Side-chain swaps in a nanobody designed against a Helicobacter DUF2190 family protein

The target was a DUF2190 family protein from Helicobacter: MFQDEVRATQALGVAGEPSKAIHSYYNTFAGLASDDNVKFGGFVFSSTDANAKEFEAVGANGGNILGICIKDRAFYGNGVSAAVPKGMPITICNAGNVYIETEKVAKRGQSVEVDTTTGEVTFADAAGANASGWYVVVGNATAAKGVIEISTAKL

The starting nanobody, numbered sequentially rather than by an antibody scheme, was: QVQLQESGGGLVQAGGSLRLSCAASGNISGILVTGWYRQAPGKEREFVAGILRDGRLFYADSVKGRFTISRDNAKNTVYLQMNSLKPEDTAVYYCAVLQRLSRGSPDMDVYWGQGTQVTVSS

Co-folded model of the target and the binder:
């Protein structure tokens, strides 16, 4: 039996890291960065190339939302680059709590909306046509730029 | 688990050639992609070349025209032929595979070899 325990946190982490306030269940799987638009803390999508394999993931011009590209300490050190070059193996989180960076105001409870063509993330009070299945847990209040915490957990 | 062993590294003068081998053993079923990666001192690991199960090839721009990836399925070995080597190609070279964990599962994982040192002197 798996128990989910949520804690409030005052400090946020680095984009693409699992939330330290949530040491509960999350799910990840591997993929291959298949364009030059993949980044840590960014959404990744299935490839729309007719010859694409199921493990291929892209950061723009994508099909289905796969999840968020996260840092895997076994792959990467403490590098500062968010960009993930084409050809790199990646870890995709499709369930759990993750930090992401945004230049938009995000408030707790908002639906995380993502445009699969551009990779652009927006926030809406109700899930719309571009709903990702992720929701804001800890927003950035009034900051134009900041790290927020998002989750696939439903309330 | 799949086990990967790199070989073929060493010291070579600029303009020279080396051929790296990545031999896969153990549980080799479900390998979808094999790739070569490199890490120079003080830098992040970077992609060099990859080959998909279906034969599709990928190369980093910095090595296109100089490096060739190939595969021998009978030996379960992937090769990296490195020609026209430059001092900036000096790094530890790693092979890695993306492998499906079980039949019918979307779960995949990445396994790395131990690396082989390539040093290109001027």
């Amino acid at each position: 039996m798996f128990q989910d325990e949520v804690r409030a946190t005052q400090a946020l982490g680095v984009a693409g890291e699992p939330s330290k306030a949530i040491h509960s269940y999350y799910n990840t799987f591997a993929g291959l960065a298949s364009d030059d638009n993949v980044k840590f803390g960014g959404f990744v999508f299935s490839s729309t190339d007719a010859n694409a394999k199921e493990f291929e993931a892209v950061g723009a011009n994508g099909g289905n939302i796969l999840g968020i590209c996260i840092k895997d300490r076994a792959f990467y050190g403490n590098g500062v680059s968010a960009a993930v070059p084409k050809g790199m193996p990646i870890t995709i989180c499709n369930a759990g709590n993750v930090y992401i960076e945004t230049e938009k105001v995000a408030k707790r409870g908002q639906s995380v909306e993502v445009d699969t063509t551009t990779g652009e993330v927006t926030f809406a009070d109700a899930a719309g046509a571009n709903a990702s299945g992720w929701y804001v847990v800890v927003g950035n209040a009034t900051a134009a730029k900041g790290v927020i915490e998002i989750s696939t957990a439903k309330l | 688990q799949v086990q990967l062993q790199e070989s073929g590294g060493g010291l070579v003068q600029a303009g020279g050639s080396l051929r790296l081998s990545c031999a896969a053993s153990g549980n080799i079923s479900g390998i979808l992609v094999t790739g070569w990666y490199r890490q120079a001192p003080g830098k992040e690991r970077e992609f060099v070349a990859g080959i998909l199960r279906d034969g599709r090839l990928f190369y980093a721009d910095s090595v296109k025209g100089r490096f060739t990836i190939s595969r021998d399925n009978a030996k379960n070995t992937v090769y990296l032929q490195m020609n026209s080597l430059k001092p900036e190609d000096t790094a530890v070279y790693y092979c890695a595979v993306l492998q499906r964990l079980s039949r019918g599962s979307p779960d995949m994982d990445v396994y790395w070899g131990q690396g082989t040192q390539v040093t290109v002197s001027s």

All structures and changes in binding described here were predicted by computation, and none was measured.

The first variant carried lysine in place of Arg56 in CDR2 and glycine in place of Leu98 in CDR3, and was predicted to impair binding. Arg56 had formed a salt bridge with target Glu56 and a hydrogen bond to the backbone of Asn51, while Leu98 had rested against target Ala30, Gly31 and Phe55. The variant could not be placed reliably on the target, so its contacts were unknown. The starting design remained the running best.

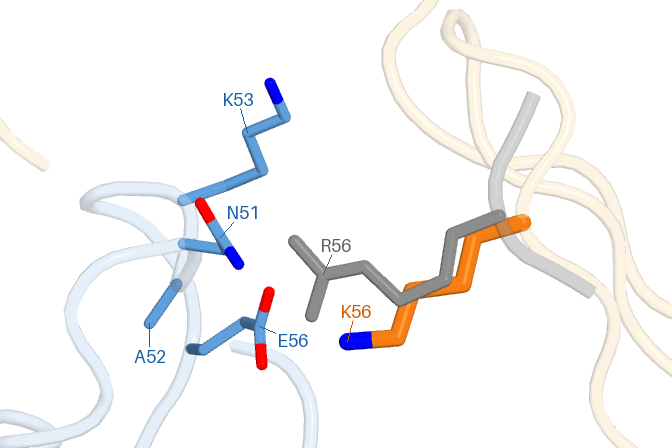
Lysine (orange) in place of binder Arg56 (gray), with target Asn51, Ala52, Lys53 and Glu56 in blue. Only one of the repeated predictions is pictured each time, with dashes for its possible hydrogen bonds; some don't hold up in repeat predictions, and the text doesn't count them.

Lysine in place of Leu32 in CDR1, with tyrosine in place of Leu98, came out behind in the prediction. Both leucines had touched target Phe55. No dependable pose emerged, so disruption of this nonpolar packing was only a possible explanation.

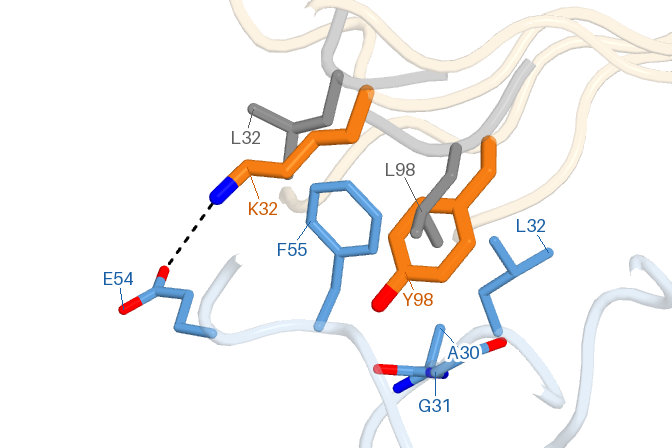
Lysine and tyrosine in place of binder Leu32 and Leu98, near target Ala30, Gly31 and Phe55.

Tryptophan in place of Phe58 in CDR2, together with tyrosine in place of Arg100 in CDR3, was predicted to improve binding. Phe58 had only grazed target Leu32, whereas the larger indole lay against target Leu32, Ser34, Lys86 and Gly87. Tyr100 made a hydrogen bond to target Glu54 where arginine had made a salt bridge, and binder Asp54 lost its salt bridge with target Lys53. The broader packing plausibly outweighed the lost charge pairs, although neither swap could be credited alone. Both were carried forward.

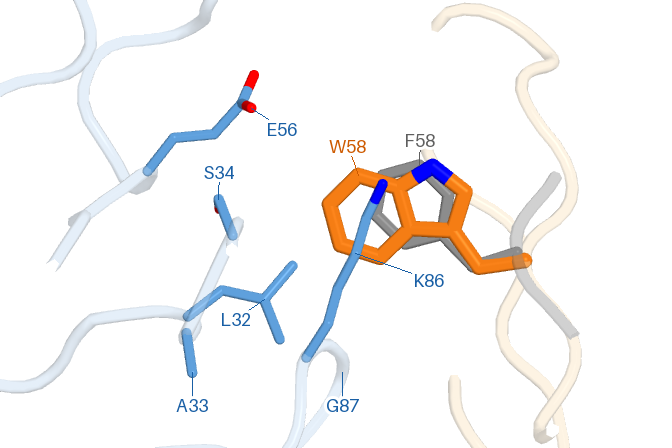
Tryptophan in place of binder Phe58, among target Leu32, Ser34, Lys86 and Gly87.

With alanine in place of Leu98 and aspartate in place of Tyr100, the next variant came out far behind the new running best in the prediction. Neither residue kept a steady contact, which removed the packing on target Ala30 and Phe55 and the hydrogen bond to Glu54. The nanobody shifted, and its Val33, Glu44 and Trp112 lost contacts with target Phe55, Val80 and Pro89, respectively. Alanine may have been too short, and aspartate may have been repelled by Glu54.

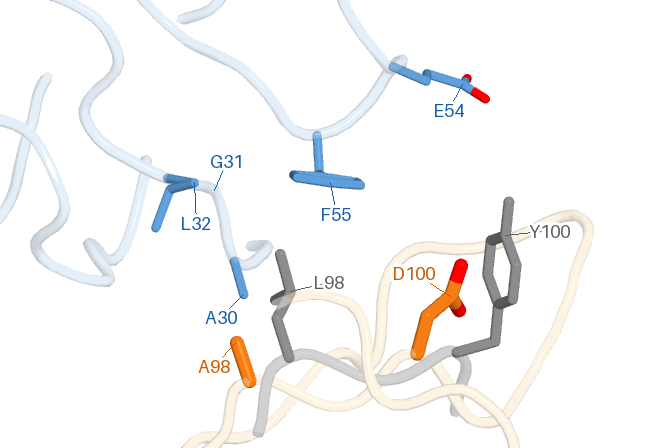
Alanine and aspartate in place of binder Leu98 and Tyr100, with target Ala30, Glu54 and Phe55.

Asparagine in place of Arg56 and phenylalanine in place of Leu98 were together predicted to impair binding severely. Neutral asparagine could not preserve the salt bridge to target Glu56, and a rigid ring may have fitted poorly where leucine had met target Ala30 and Phe55. Without a trustworthy pose, the cause remained uncertain.

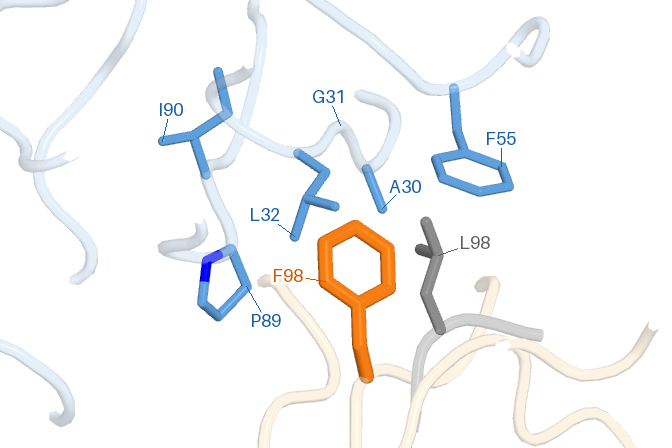
Phenylalanine in place of binder Leu98, with target Ala30, Leu32, Phe55 and Pro89.

A variant with alanine in place of Val33 in CDR1 and histidine in place of Trp58 fell far behind in the prediction. Ala33 kept valine's contact with target Leu32 but no longer reached Phe55. His58 retained only target Lys86 from the patch that tryptophan had covered. Both side chains were smaller, suggesting that too little surface was buried.

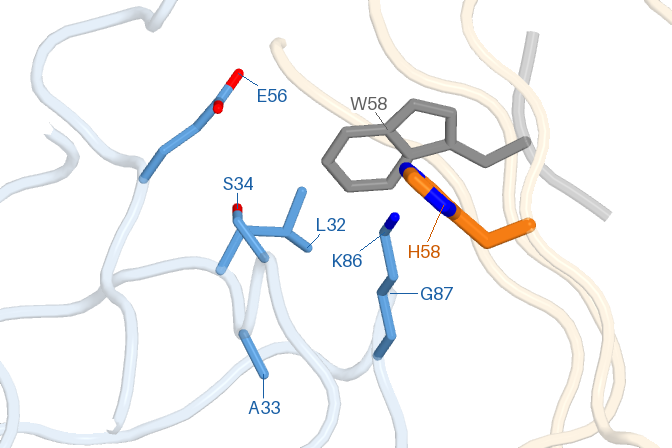
Histidine in place of binder Trp58, with target Leu32, Ser34, Lys86 and Gly87.

Tyrosine in place of Trp58, combined with arginine in place of Met108 in CDR3, was predicted to impair binding greatly. Tyr58 packed against target Lys86 alone. Arg108, like methionine, touched target Phe55 and hydrogen-bonded to the Ala30 backbone, and it added a salt bridge to Glu54. In the framework, however, Tyr37 lost its hydrogen bond to the backbone of target Gly87, and Trp112 left target Pro89. The new charge pair apparently did not compensate.

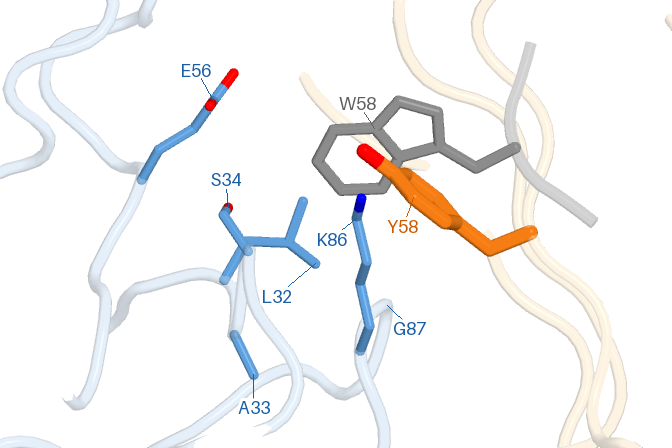
Tyrosine in place of binder Trp58 in the double swap, with target Leu32, Ser34, Lys86 and Gly87.

Tyrosine in place of Trp58, this time alone, came out behind in the prediction. It kept target Lys86 but gave up Leu32, Ser34 and Gly87. Elsewhere, binder Glu44 gained a salt bridge to target Lys71 and binder Phe47 reached target Pro85, without making up the difference. This variant isolated a preference for tryptophan, probably because its fused rings spanned more of the surface. The smaller loss also suggested that Arg108 had added to the preceding variant's deficit.

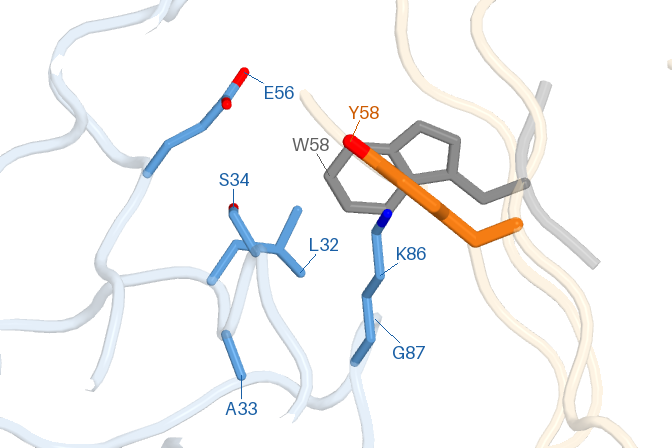
Tyrosine in place of binder Trp58 as a single swap, with target Leu32, Ser34, Lys86 and Gly87.

Tryptophan in place of Asp54 in CDR2, with glutamine in place of Trp58, was predicted to impair binding. Trp54 kept the contact with target Lys53 and added Phe55, but Gln58 merely brushed target Leu32, Lys86 and Gly87. Binder Glu44 also lost its hydrogen bond to the backbone of target Val80. An indole elsewhere in the loop seemed not to replace the one at position 58.

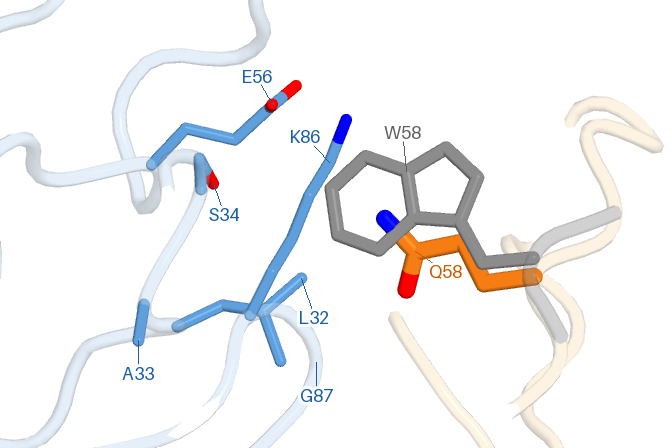
Glutamine in place of binder Trp58, with target Leu32, Lys86 and Gly87.

Glutamine in place of Asp109 in CDR3 left predicted binding essentially unchanged. Both residues made only glancing contact with target Ala30, so the charge probably mattered little there. The swap was not kept.

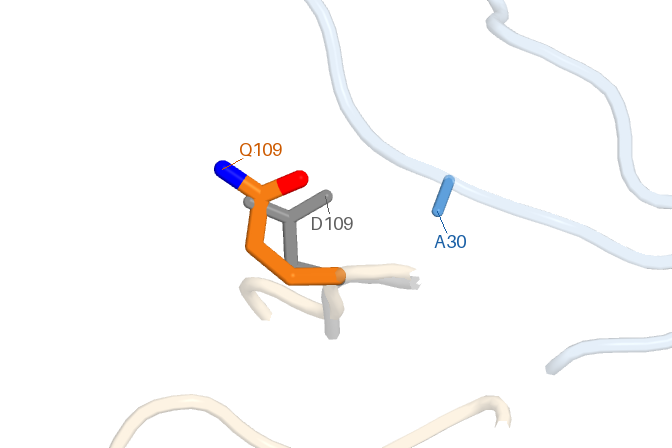
Glutamine in place of binder Asp109, beside target Ala30.

Tyrosines in place of both Val33 and Leu98 came out behind in the prediction. Tyr33 touched target Leu32 and Phe55, as valine had. Tyr98 exchanged target Ala30 and Phe55 for Gly31, Leu32 and Pro89, and hydrogen-bonded to the Gly31 backbone, while binder Glu44 lost its bond to target Val80. The new contacts did not readily explain the result, though two added rings may have crowded the site.

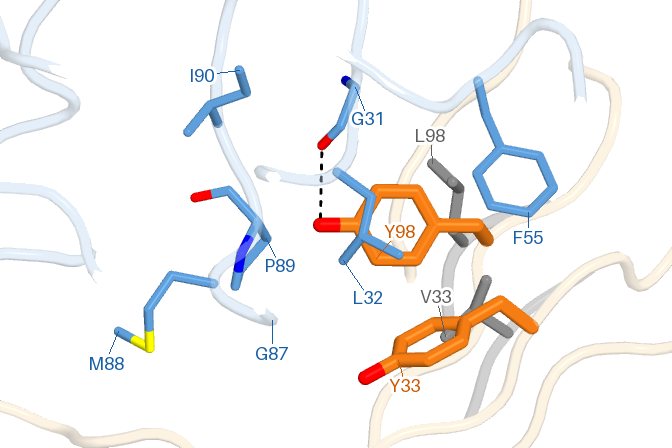
Tyrosines in place of binder Val33 and Leu98, with target Gly31, Leu32, Phe55 and Pro89.

Asparagine in place of Leu98 and tyrosine in place of Met108 put the next variant far behind in the prediction. Both original residues had packed against target Phe55 and engaged Ala30, methionine through a bond between backbones. No reliable arrangement of the complex was found, but a polar amide would plausibly have been costly to bury on this nonpolar surface.

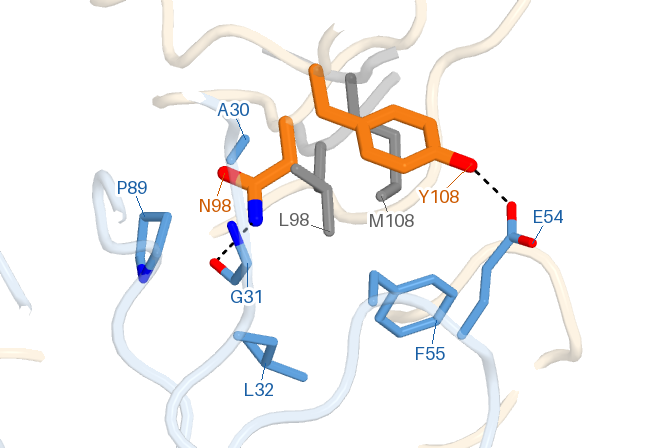
Asparagine and tyrosine in place of binder Leu98 and Met108, with target Ala30, Glu54 and Phe55.

Tryptophan in place of Val33 was predicted to improve binding, and this variant became the running best. Valine had touched target Leu32 and Phe55, whereas tryptophan packed only against Leu32. The gain belonged to this swap, but the contacts did not account for it. The indole may have covered that leucine more fully.

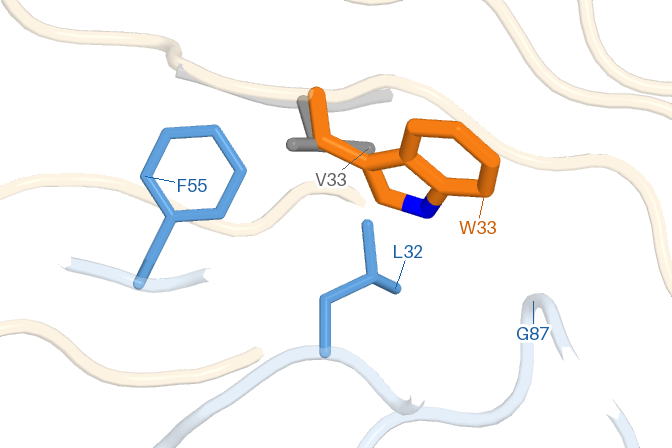
Tryptophan in place of binder Val33, with target Leu32, Phe55 and Gly87.

Arginine in place of the binder's Leu32, with threonine in place of Leu52 in CDR2, came out ahead in the prediction. Both leucines had lain against target Phe55. Arg32 preserved that contact and added a salt bridge to target Glu54, a pairing suited to its long aliphatic stem and charged tip. Thr52 packed instead against target Lys53, which binder Asp54 ceased to do. Binder Trp33, Leu98 and Asp107 also gained contacts with target Phe55, Leu32 and Phe29, respectively. The contributions of the swaps could not be separated, and both entered the running best.

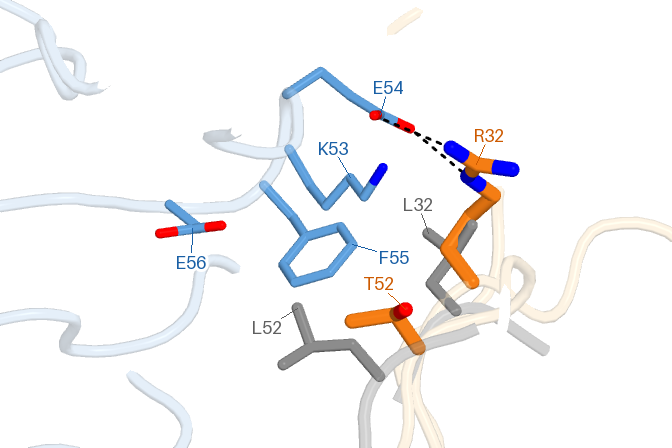
Arginine and threonine in place of binder Leu32 and Leu52, with target Lys53, Glu54, Phe55 and Glu56.

Arginine in place of Leu98 was predicted to impair binding severely. Leucine had sat against target Leu32 and Phe55, and the variant yielded no credible pose. Because this swap came alone, it implicated position 98 directly, most likely through the cost of forcing a long, charged side chain among hydrophobic ones.

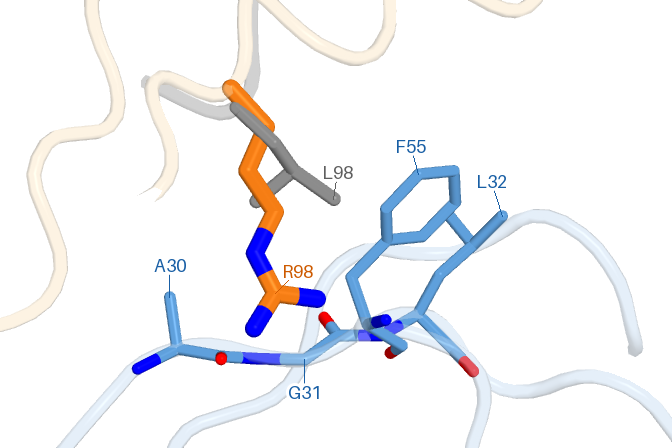
Arginine in place of binder Leu98, overlaid on the earlier design's pose, with target Ala30, Gly31, Leu32 and Phe55.

Glutamate in place of Arg32 and serine in place of Asp107 in CDR3 came out about level with the running best in the prediction. Glu32 still touched target Phe55 but lacked the salt bridge to Glu54, and Ser107 scarcely reached target Phe29. Binder Tyr100 and Arg45 lost contacts with target Glu54 and Phe75, while binder Asp54 and Leu98 gained them with target Lys53 and Gly31. These changes may have offset one another, and the salt bridge appeared dispensable. Neither swap was kept.

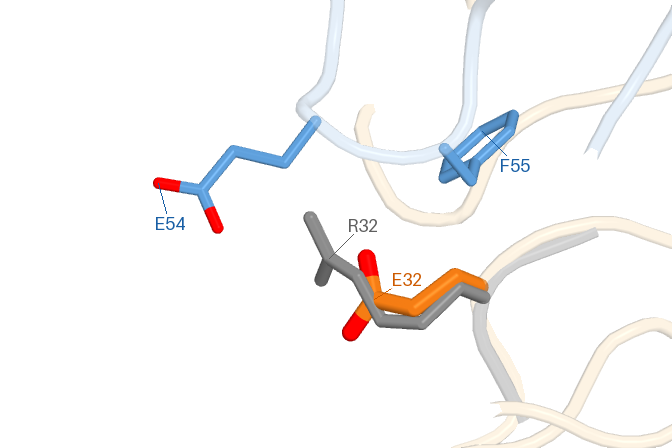
Glutamate in place of binder Arg32, with target Glu54 and Phe55.

Isoleucine in place of Leu98 made no appreciable difference to predicted binding. It met target Leu32 and Phe55 just as leucine had, and binder Met108 gained a contact with target Glu54. A branched hydrocarbon of the same size seemed to serve equally well, and leucine was retained.

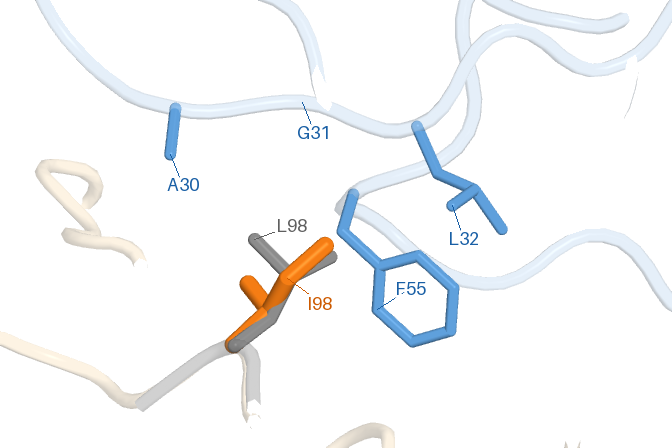
Isoleucine in place of binder Leu98, with target Ala30, Gly31, Leu32 and Phe55.

The best design overall carried Arg32, Trp33, Thr52, Trp58 and Tyr100. It came out far ahead of the starting nanobody in the prediction, with a confidently modelled interface, and its sequence was: QVQLQESGGGLVQAGGSLRLSCAASGNISGIRWTGWYRQAPGKEREFVAGITRDGRLWYADSVKGRFTISRDNAKNTVYLQMNSLKPEDTAVYYCAVLQYLSRGSPDMDVYWGQGTQVTVSS

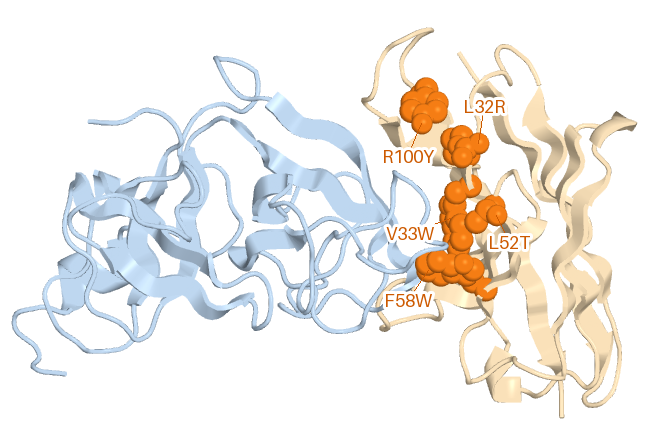
The final complex, with the target in pale blue, the binder in pale orange and the side chains that differ from the start as orange spheres.

Taken together, the predictions favored a binder that covered target Leu32 and Phe55 with well-fitted nonpolar groups. This meant tryptophan at binder position 33 and leucine or isoleucine at 98, with Met108 alongside, touching Phe55 and pairing its backbone with target Ala30. At position 58 they favored tryptophan, which reached from target Leu32 and Ser34 across to Lys86 and Gly87. The unchanged framework residues Tyr37, Arg45, Phe47 and Trp112 extended the interface over target Phe75 and Gly87 to Pro89.

Near the target's charged loop, the favored design placed Arg32 and Tyr100 against target Glu54, Thr52 and Asp54 against target Lys53, and Arg56 against target Glu56. None of these was varied alone, and position 32 tolerated either charge in designs that kept its contact with Phe55. The predictions argued most directly against arginine at 98 and a smaller ring at 58. Tiny, polar or aromatic residues at 98 were also disfavored, though only seen in paired swaps, and added salt bridges did not rescue predicted binding when the broad packing at position 58 was lost.